Designing a nanobody against a UPF0033 domain protein

A phenylalanine sits on a helix of our target, offering an aromatic ring at a site that also holds an arginine and several glutamates. The target is a UPF0033 domain-containing protein from Rhodospirillales, possibly just one domain of it, and the binder is a nanobody.

Target sequence: MTIEKKHFLDITADVCPMTFVKTRLLIEKMSSGENAEIRLVGAEPIENVPASVRELGHTVLKIEPEEQDSKSGDNIVHLLTIHKN

Starting nanobody: QVQLQESGGGSVQAGGSLRLSCVASGSISRIFITDWYRQAPGKQRELVAGIYPGGVTLYGDFVKGRFTISRDNAKNTVYLQMDSLKPEDTAVYYCAAFGRGRGGRPRLYWGHGTQVTVSS

Structure prediction before any mutation:
Amino acid sequence: MTIEKKHFLDITADVCPMTFVKTRLLIEKMSSGENAEIRLVGAEPIENVPASVRELGHTVLKIEPEEQDSKSGDNIVHLLTIHKN
Amino acid sequence: QVQLQESGGGSVQAGGSLRLSCVASGSISRIFITDWYRQAPGKQRELVAGIYPGGVTLYGDFVKGRFTISRDNAKNTVYLQMDSLKPEDTAVYYCAAFGRGRGGRPRLYWGHGTQVTVSS
Repeated sequence: MTIEKKHFLDITADVCPMTFVKTRLLIEKMSSGENAEIRLVGAEPIENVPASVRELGHTVLKIEPEEQDSKSGDNIVHLLTIHKN
Repeated sequence: QVQLQESGGGSVQAGGSLRLSCVASGSISRIFITDWYRQAPGKQRELVAGIYPGGVTLYGDFVKGRFTISRDNAKNTVYLQMDSLKPEDTAVYYCAAFGRGRGGRPRLYWGHGTQVTVSS
């Protein structure tokens, strides 16, 4: 049995650099092959948190608005799914 | 660009101490976080310690109070004081800096590493 998703982080109340700090701490606690979901909001985290995950050598699986009926925008909470390589 | 240079590695007996230094140069005003990582042969790279804005520090669980990270802003240097060293601390220790690169995007910078060897 593969355990693929065990991790969740909510950084919707955080701003740079704490968004990066918490994302890095999350990744350091994960094992290779595991996934995590990260709640984030705002133009800067939506752009840069996924970019930071890729810079650390991991995979962004998807990022999408948490509410499917919402229009896209940086003031809408997004759910980022990452995979630790 | 940011360049990181580690120093202070070497060989020491178990129970001994070493102090690692990481000197940053280049566009260092864009650095938010400076860390020490280590990688032993056959193991994954793991966080040893990090120092964050406002002087906040975090440590990997295996450190258990034996190591201390600190920063001297006047010298653009981050230190790792390692006390009570054990053979399992044998690894290459890497300085890493995380900040904004060209264009404001996040960028991770790595040093070349310094070897720490702890013998029984």

Numbering runs sequentially along each chain, not by an antibody scheme, and that phenylalanine is the target's F20. Every structure and every effect on binding here is a computational prediction, with nothing measured. Each variant is made from the best design so far, the baseline, and compared with it.

Would R107H, in CDR3, tighten or loosen the grip on the target?

Result: Neither, the prediction suggests. The binder's arginine only grazes target E55, whereas histidine rests against it and forms a hydrogen bond. Binder Y37 also gains a hydrogen bond to target R24, but binder R105 loses its salt bridge to target E47. The gains and the loss may cancel, and the baseline stays.

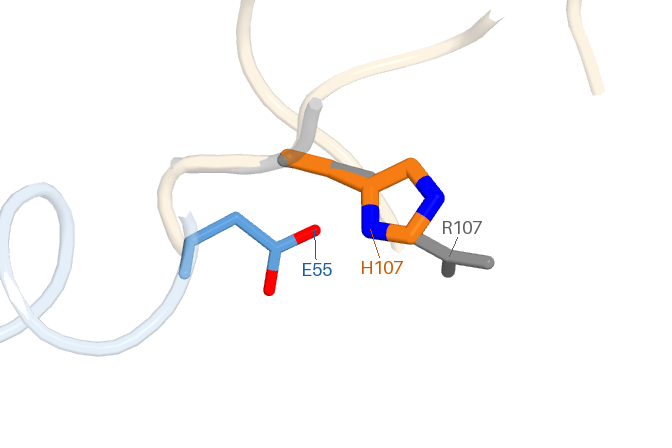
R107H beside target E55, with the old side chain in gray, the new one in orange and the target in blue. These views use one predicted model apiece and draw its polar contacts as dashes; the description keeps to bonds found in a majority of the models.

Does the L58A+R105G variant retain, exceed or fall short of the baseline's binding?

Result: It is predicted to retain it. In CDR2, alanine scarcely reaches target L25, which the leucine lay against, and in CDR3 glycine gives up the salt bridge to target E47. Neither contact seems essential here, but with no gain the baseline stands.

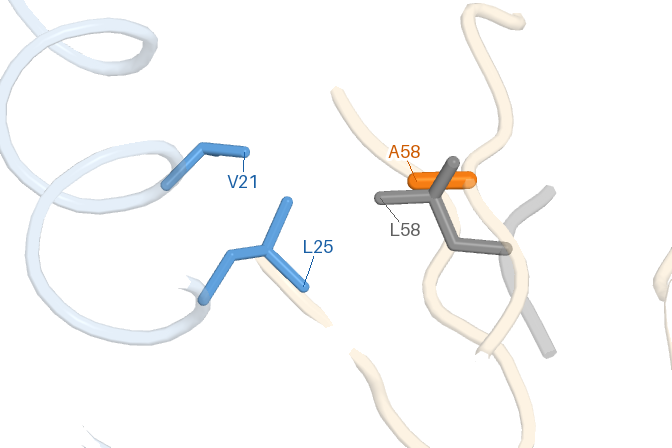
L58A with target V21 and L25.

Is binding gained or reduced with I33T+F98I?

Result: Reduced, as computed. In the baseline, I33 of CDR1 touches target V21, and F98 of CDR3 lies against target F20 and S52. The variant cannot be placed reliably on the target. Both substitutions remove nonpolar surface, a plausible cause, though we cannot divide the blame.

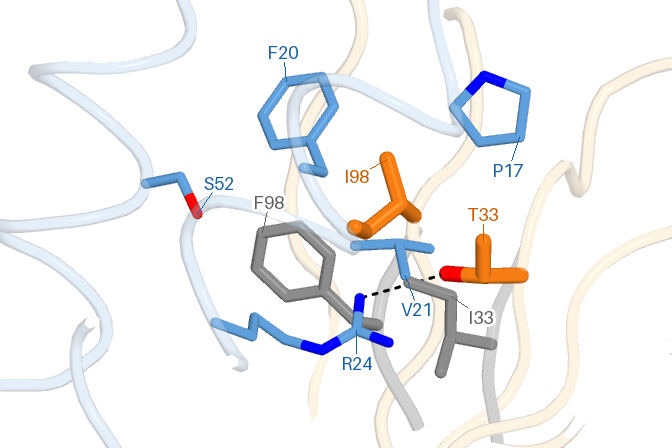
I33T+F98I with target P17, F20, V21, R24 and S52.

Which better describes Y52H+L58M, both in CDR2: a stronger binder than the baseline, or a weaker one?

Result: A stronger binder, by prediction. Histidine gives up the tyrosine's contact with target V21 and finds no steady partner, while methionine trades the leucine's target L25 for V21 and R24. Binder D35 now nestles against target R24, and binder L47 gains a backbone hydrogen bond to target E28, although binder P53 leaves target P17. The flexible methionine may fit this helix better, but neither substitution is tested alone. Both enter the baseline.

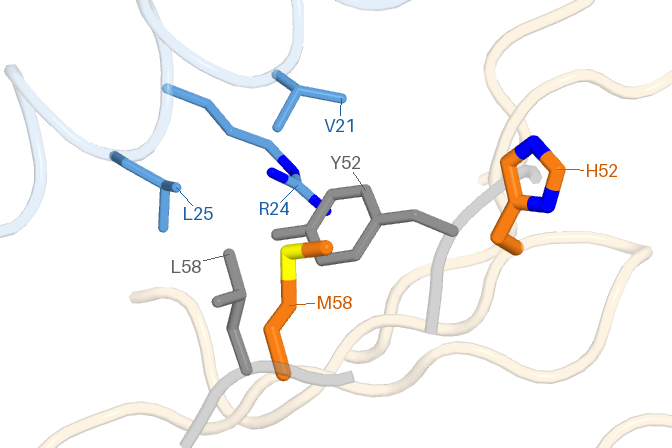
Y52H+L58M with target V21, R24 and L25.

Does R107P disrupt the binder's association with the target?

Result: Yes, predicted association is severely disrupted. The arginine only brushes target E55, so losing that contact hardly explains why no dependable complex emerges. Since histidine was tolerated here, the likelier trouble is that proline restricts the CDR3 backbone and removes its amide hydrogen.

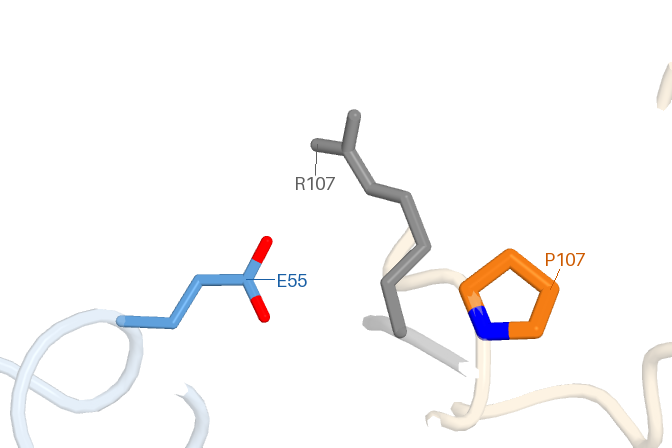
R107P beside target E55.

Would F98T+L108F, both in CDR3, tighten or loosen the grip?

Result: Loosen it greatly, in the model. In the current baseline, binder F98 covers target C16, P17 and F20, while binder L108 meets target F20, E55 and L56. The variant's placement is uncertain. A small polar threonine may leave the nonpolar patch uncovered, or a rigid ring may fit badly at 108.

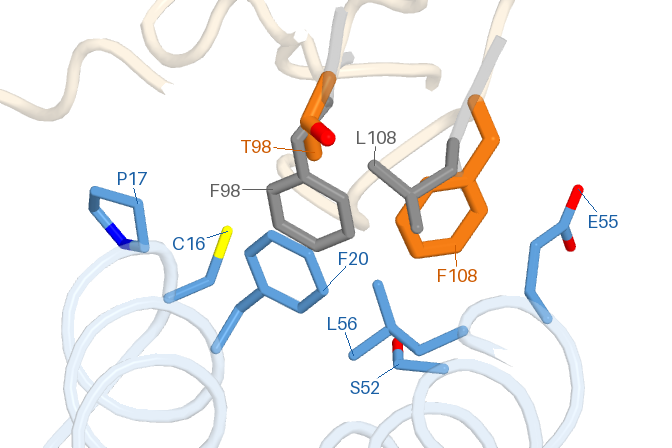
F98T+L108F with target C16, P17, F20, S52, E55 and L56.

Does the F32I variant retain, exceed or fall short of the baseline's binding?

Result: It is predicted to fall far short. This CDR1 phenylalanine lies against target C16 and P17, and with isoleucine the nanobody finds no convincing position. Because the substitution stands alone, we can infer that hydrophobicity is not enough here. The ring's flat shape or reach probably matters.

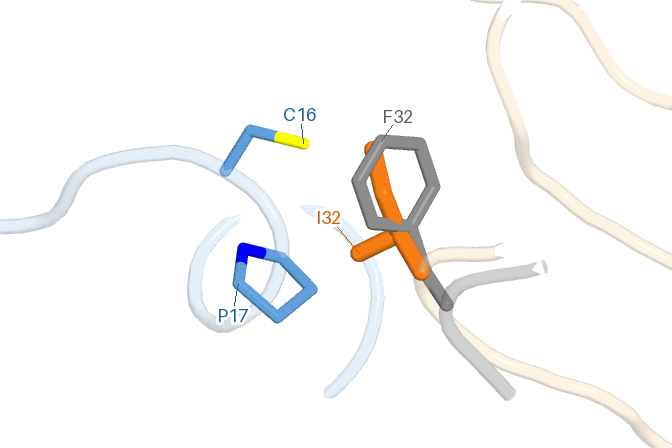
F32I with target C16 and P17.

Is binding gained or reduced with F98V+R105S?

Result: Sharply reduced, as computed. The substitutions remove the ring that covers target C16, P17 and F20 and the arginine that now hydrogen-bonds to target N48, leaving no trustworthy arrangement. Binder R105 was dispensable in an earlier baseline, so suspicion falls on F98V, though this pair cannot prove it.

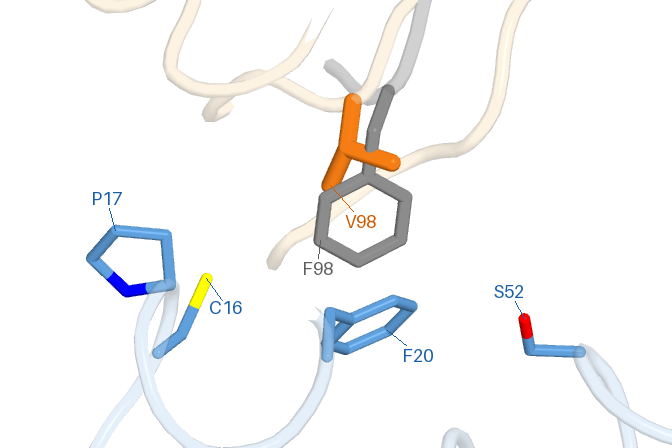
F98V with target C16, P17, F20 and S52.

Which better describes L108M: a stronger binder than the baseline, or a weaker one?

Result: A much stronger binder, by prediction. Methionine keeps the leucine's contacts with target E55 and L56, lets go of F20 and makes a backbone hydrogen bond to E55. The nanobody also shifts. Its F32 leaves target C16 and P17, its I33 leaves target V21, and both settle against target F20, while framework Q44 gains a hydrogen bond to target S32. The unbranched side chain may be what permits this new seating. L108M joins the baseline.

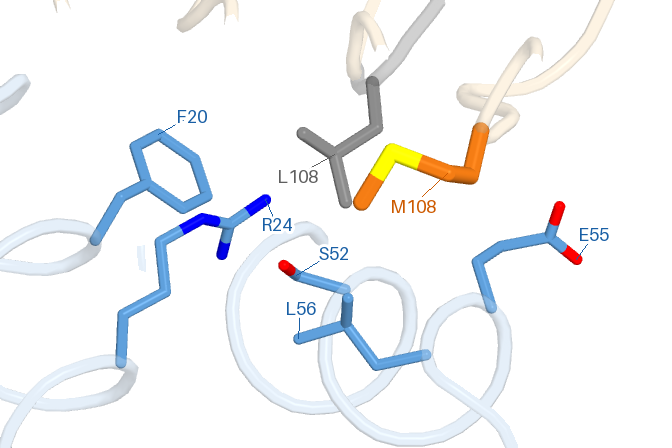
L108M with target F20, R24, S52, E55 and L56.

Does F32L+R107E disrupt association with the target?

Result: Yes, modelled association suffers badly, and the complex is too uncertain to read. Binder F32 had been resting on target F20 and N48, with binder R107 just skimming target E55. Losing the ring echoes F32I, but a glutamate near E55 could also add charge repulsion.

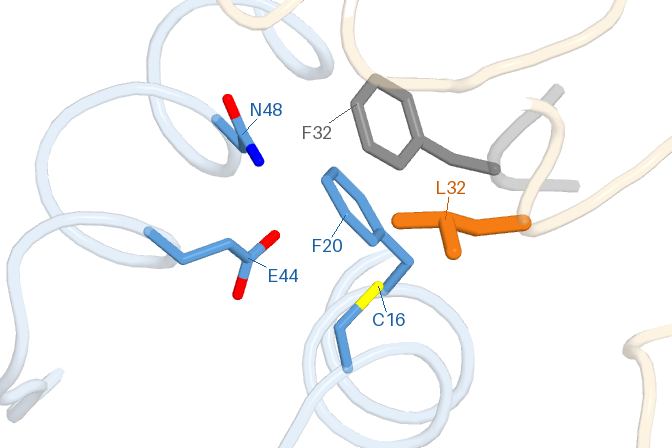
F32L with target C16, F20, E44 and N48.

Would F98Y+R100A tighten or loosen the grip?

Result: Loosen it considerably, the prediction says. Tyrosine keeps target F20 but loses the phenylalanine's contacts with A51, S52 and E55, and alanine forfeits the arginine's salt bridge to target E47. Binder F32 also slips from target F20 back to C16 and P17. The added hydroxyl, the missing charge or both could be responsible.

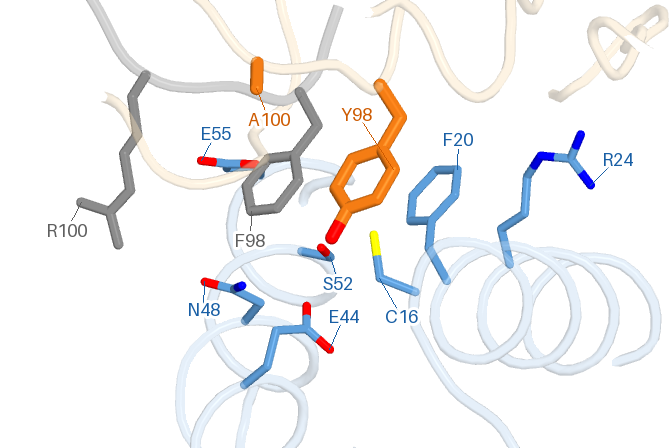
F98Y+R100A with target C16, F20, R24, E44, N48, S52 and E55.

Does the I33T+R100F variant retain, exceed or fall short of the baseline's binding?

Result: It is expected to fall far short, and no clear binding arrangement emerges. Threonine offers less nonpolar surface than the isoleucine that sits against target F20, and phenylalanine cannot replace the salt bridge to target E47. Both positions have featured in earlier setbacks, but neither has been changed alone.

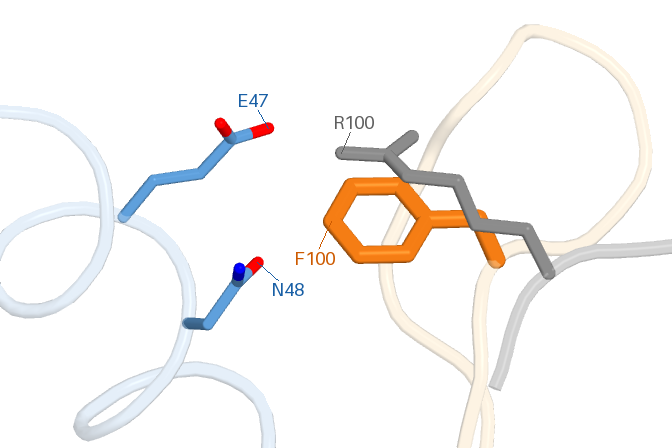
R100F with target E47 and N48, the variant overlaid on the baseline's pose.

Is binding gained or reduced with I33Y+P106L?

Result: Gained, as computed. Tyrosine keeps the contact with target F20, extends to R24 and hydrogen-bonds to S52, so it spans both helices. In CDR3, proline only skirted target E47, N48 and E55, whereas leucine fits against E47, N48 and A51. Binder H52 now touches target V21 and hydrogen-bonds to R24, and binder M58 adds target L25. Both larger side chains plausibly fill unused space, but their shares cannot be separated. The pair is carried forward.

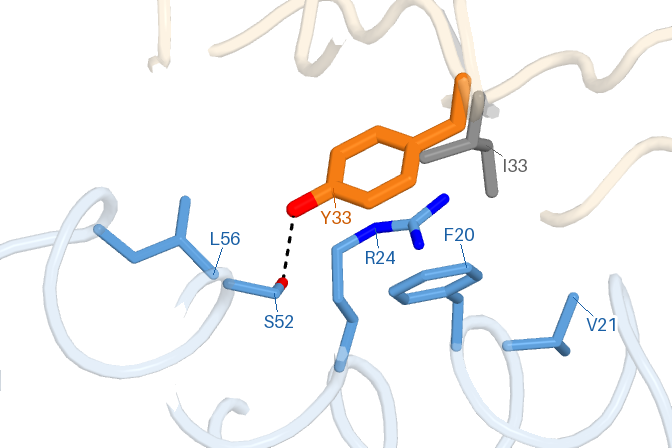
I33Y with target F20, V21, R24, S52 and L56.

Which better describes G99V, in CDR3: a stronger binder than the baseline, or a weaker one?

Result: A weaker one, by prediction. Neither residue makes steady contact with the target, so the effect appears indirect. Binder Y33 loses its contacts with target R24 and S52, and binder D35 sits less snugly against R24. New contacts, including binder Y33 with target V21, do not make up for this. Glycine may allow a loop shape that valine resists.

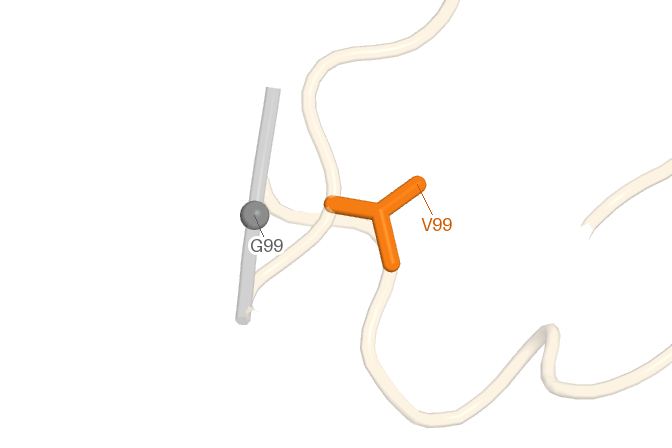
G99V, with no target residue near enough to be drawn.

Does D35F, in CDR1, disrupt association with the target?

Result: Yes, predicted association is heavily disrupted. The aspartate lies against target R24 and forms a salt bridge with it, and the variant has no reliable placement. Phenylalanine probably deprives the arginine of its countercharge and may also crowd it.

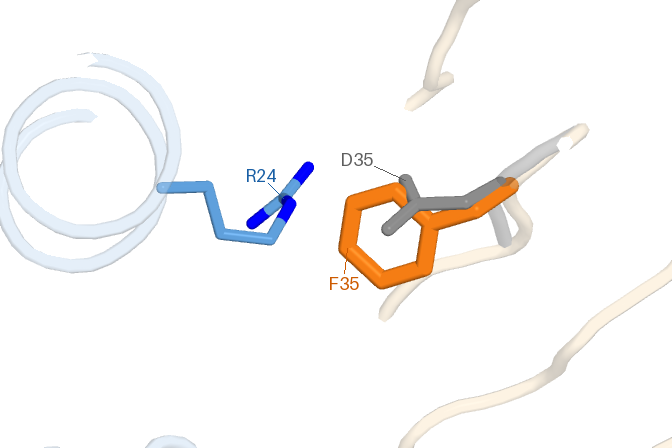
D35F with target R24, the variant overlaid on the baseline's pose.

Would F32Y tighten or loosen the grip?

Result: Neither, in the model. Tyrosine preserves the contact with target F20 and adds a hydrogen bond to target N48, with no clear benefit, so the baseline stays. Set beside the isoleucine and leucine variants, this suggests that the aromatic ring is what counts.

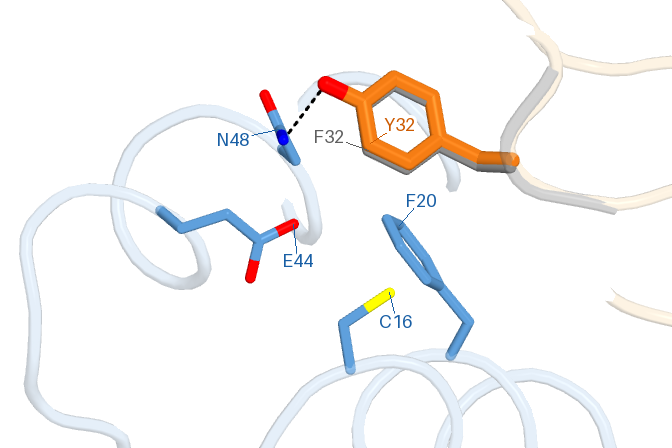
F32Y with target C16, F20, E44 and N48.

The best design overall carries I33Y+Y52H+L58M+P106L+L108M. Its interface is modelled with confidence, and it is predicted to bind far better than the starting nanobody.

Final sequence: QVQLQESGGGSVQAGGSLRLSCVASGSISRIFYTDWYRQAPGKQRELVAGIHPGGVTMYGDFVKGRFTISRDNAKNTVYLQMDSLKPEDTAVYYCAAFGRGRGGRLRMYWGHGTQVTVSS

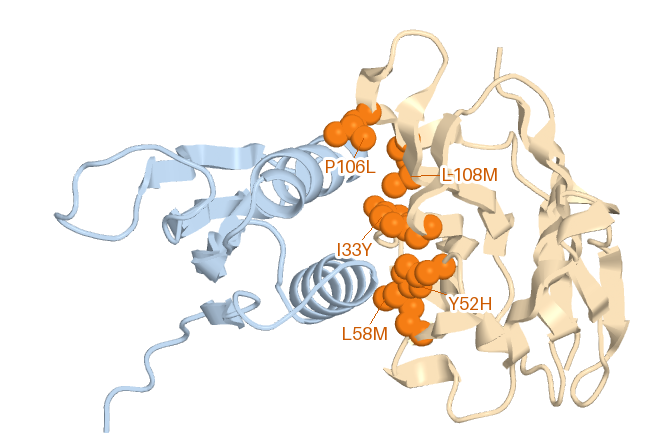
The final complex, with the target in pale blue, the binder in pale orange and the side chains that differ from the start as orange spheres.

So what does this target want from a binder? The predictions favor aromatic rings around target F20: phenylalanine or tyrosine at binder position 32, tyrosine at 33 and phenylalanine at 98. They favor matched charges, with binder D35 facing target R24 and, less certainly, binder R100 facing target E47. Methionine at binder position 108, against target E55 and L56, is the clearest single gain. Binder H52 and M58 along the target's V21 helix, and binder L106 near target A51, are also favored, though like Y33 they are only tested in pairs.

The predictions disfavor aliphatic replacements at binder position 32, a bulky neutral ring at 35, valine for the glycine at 99 and proline at 107. Every variant that replaces binder F98 or R100 also fares worse, though always with a second substitution. An extra hydrogen bond, as with R107H or F32Y, is no guarantee of better predicted binding.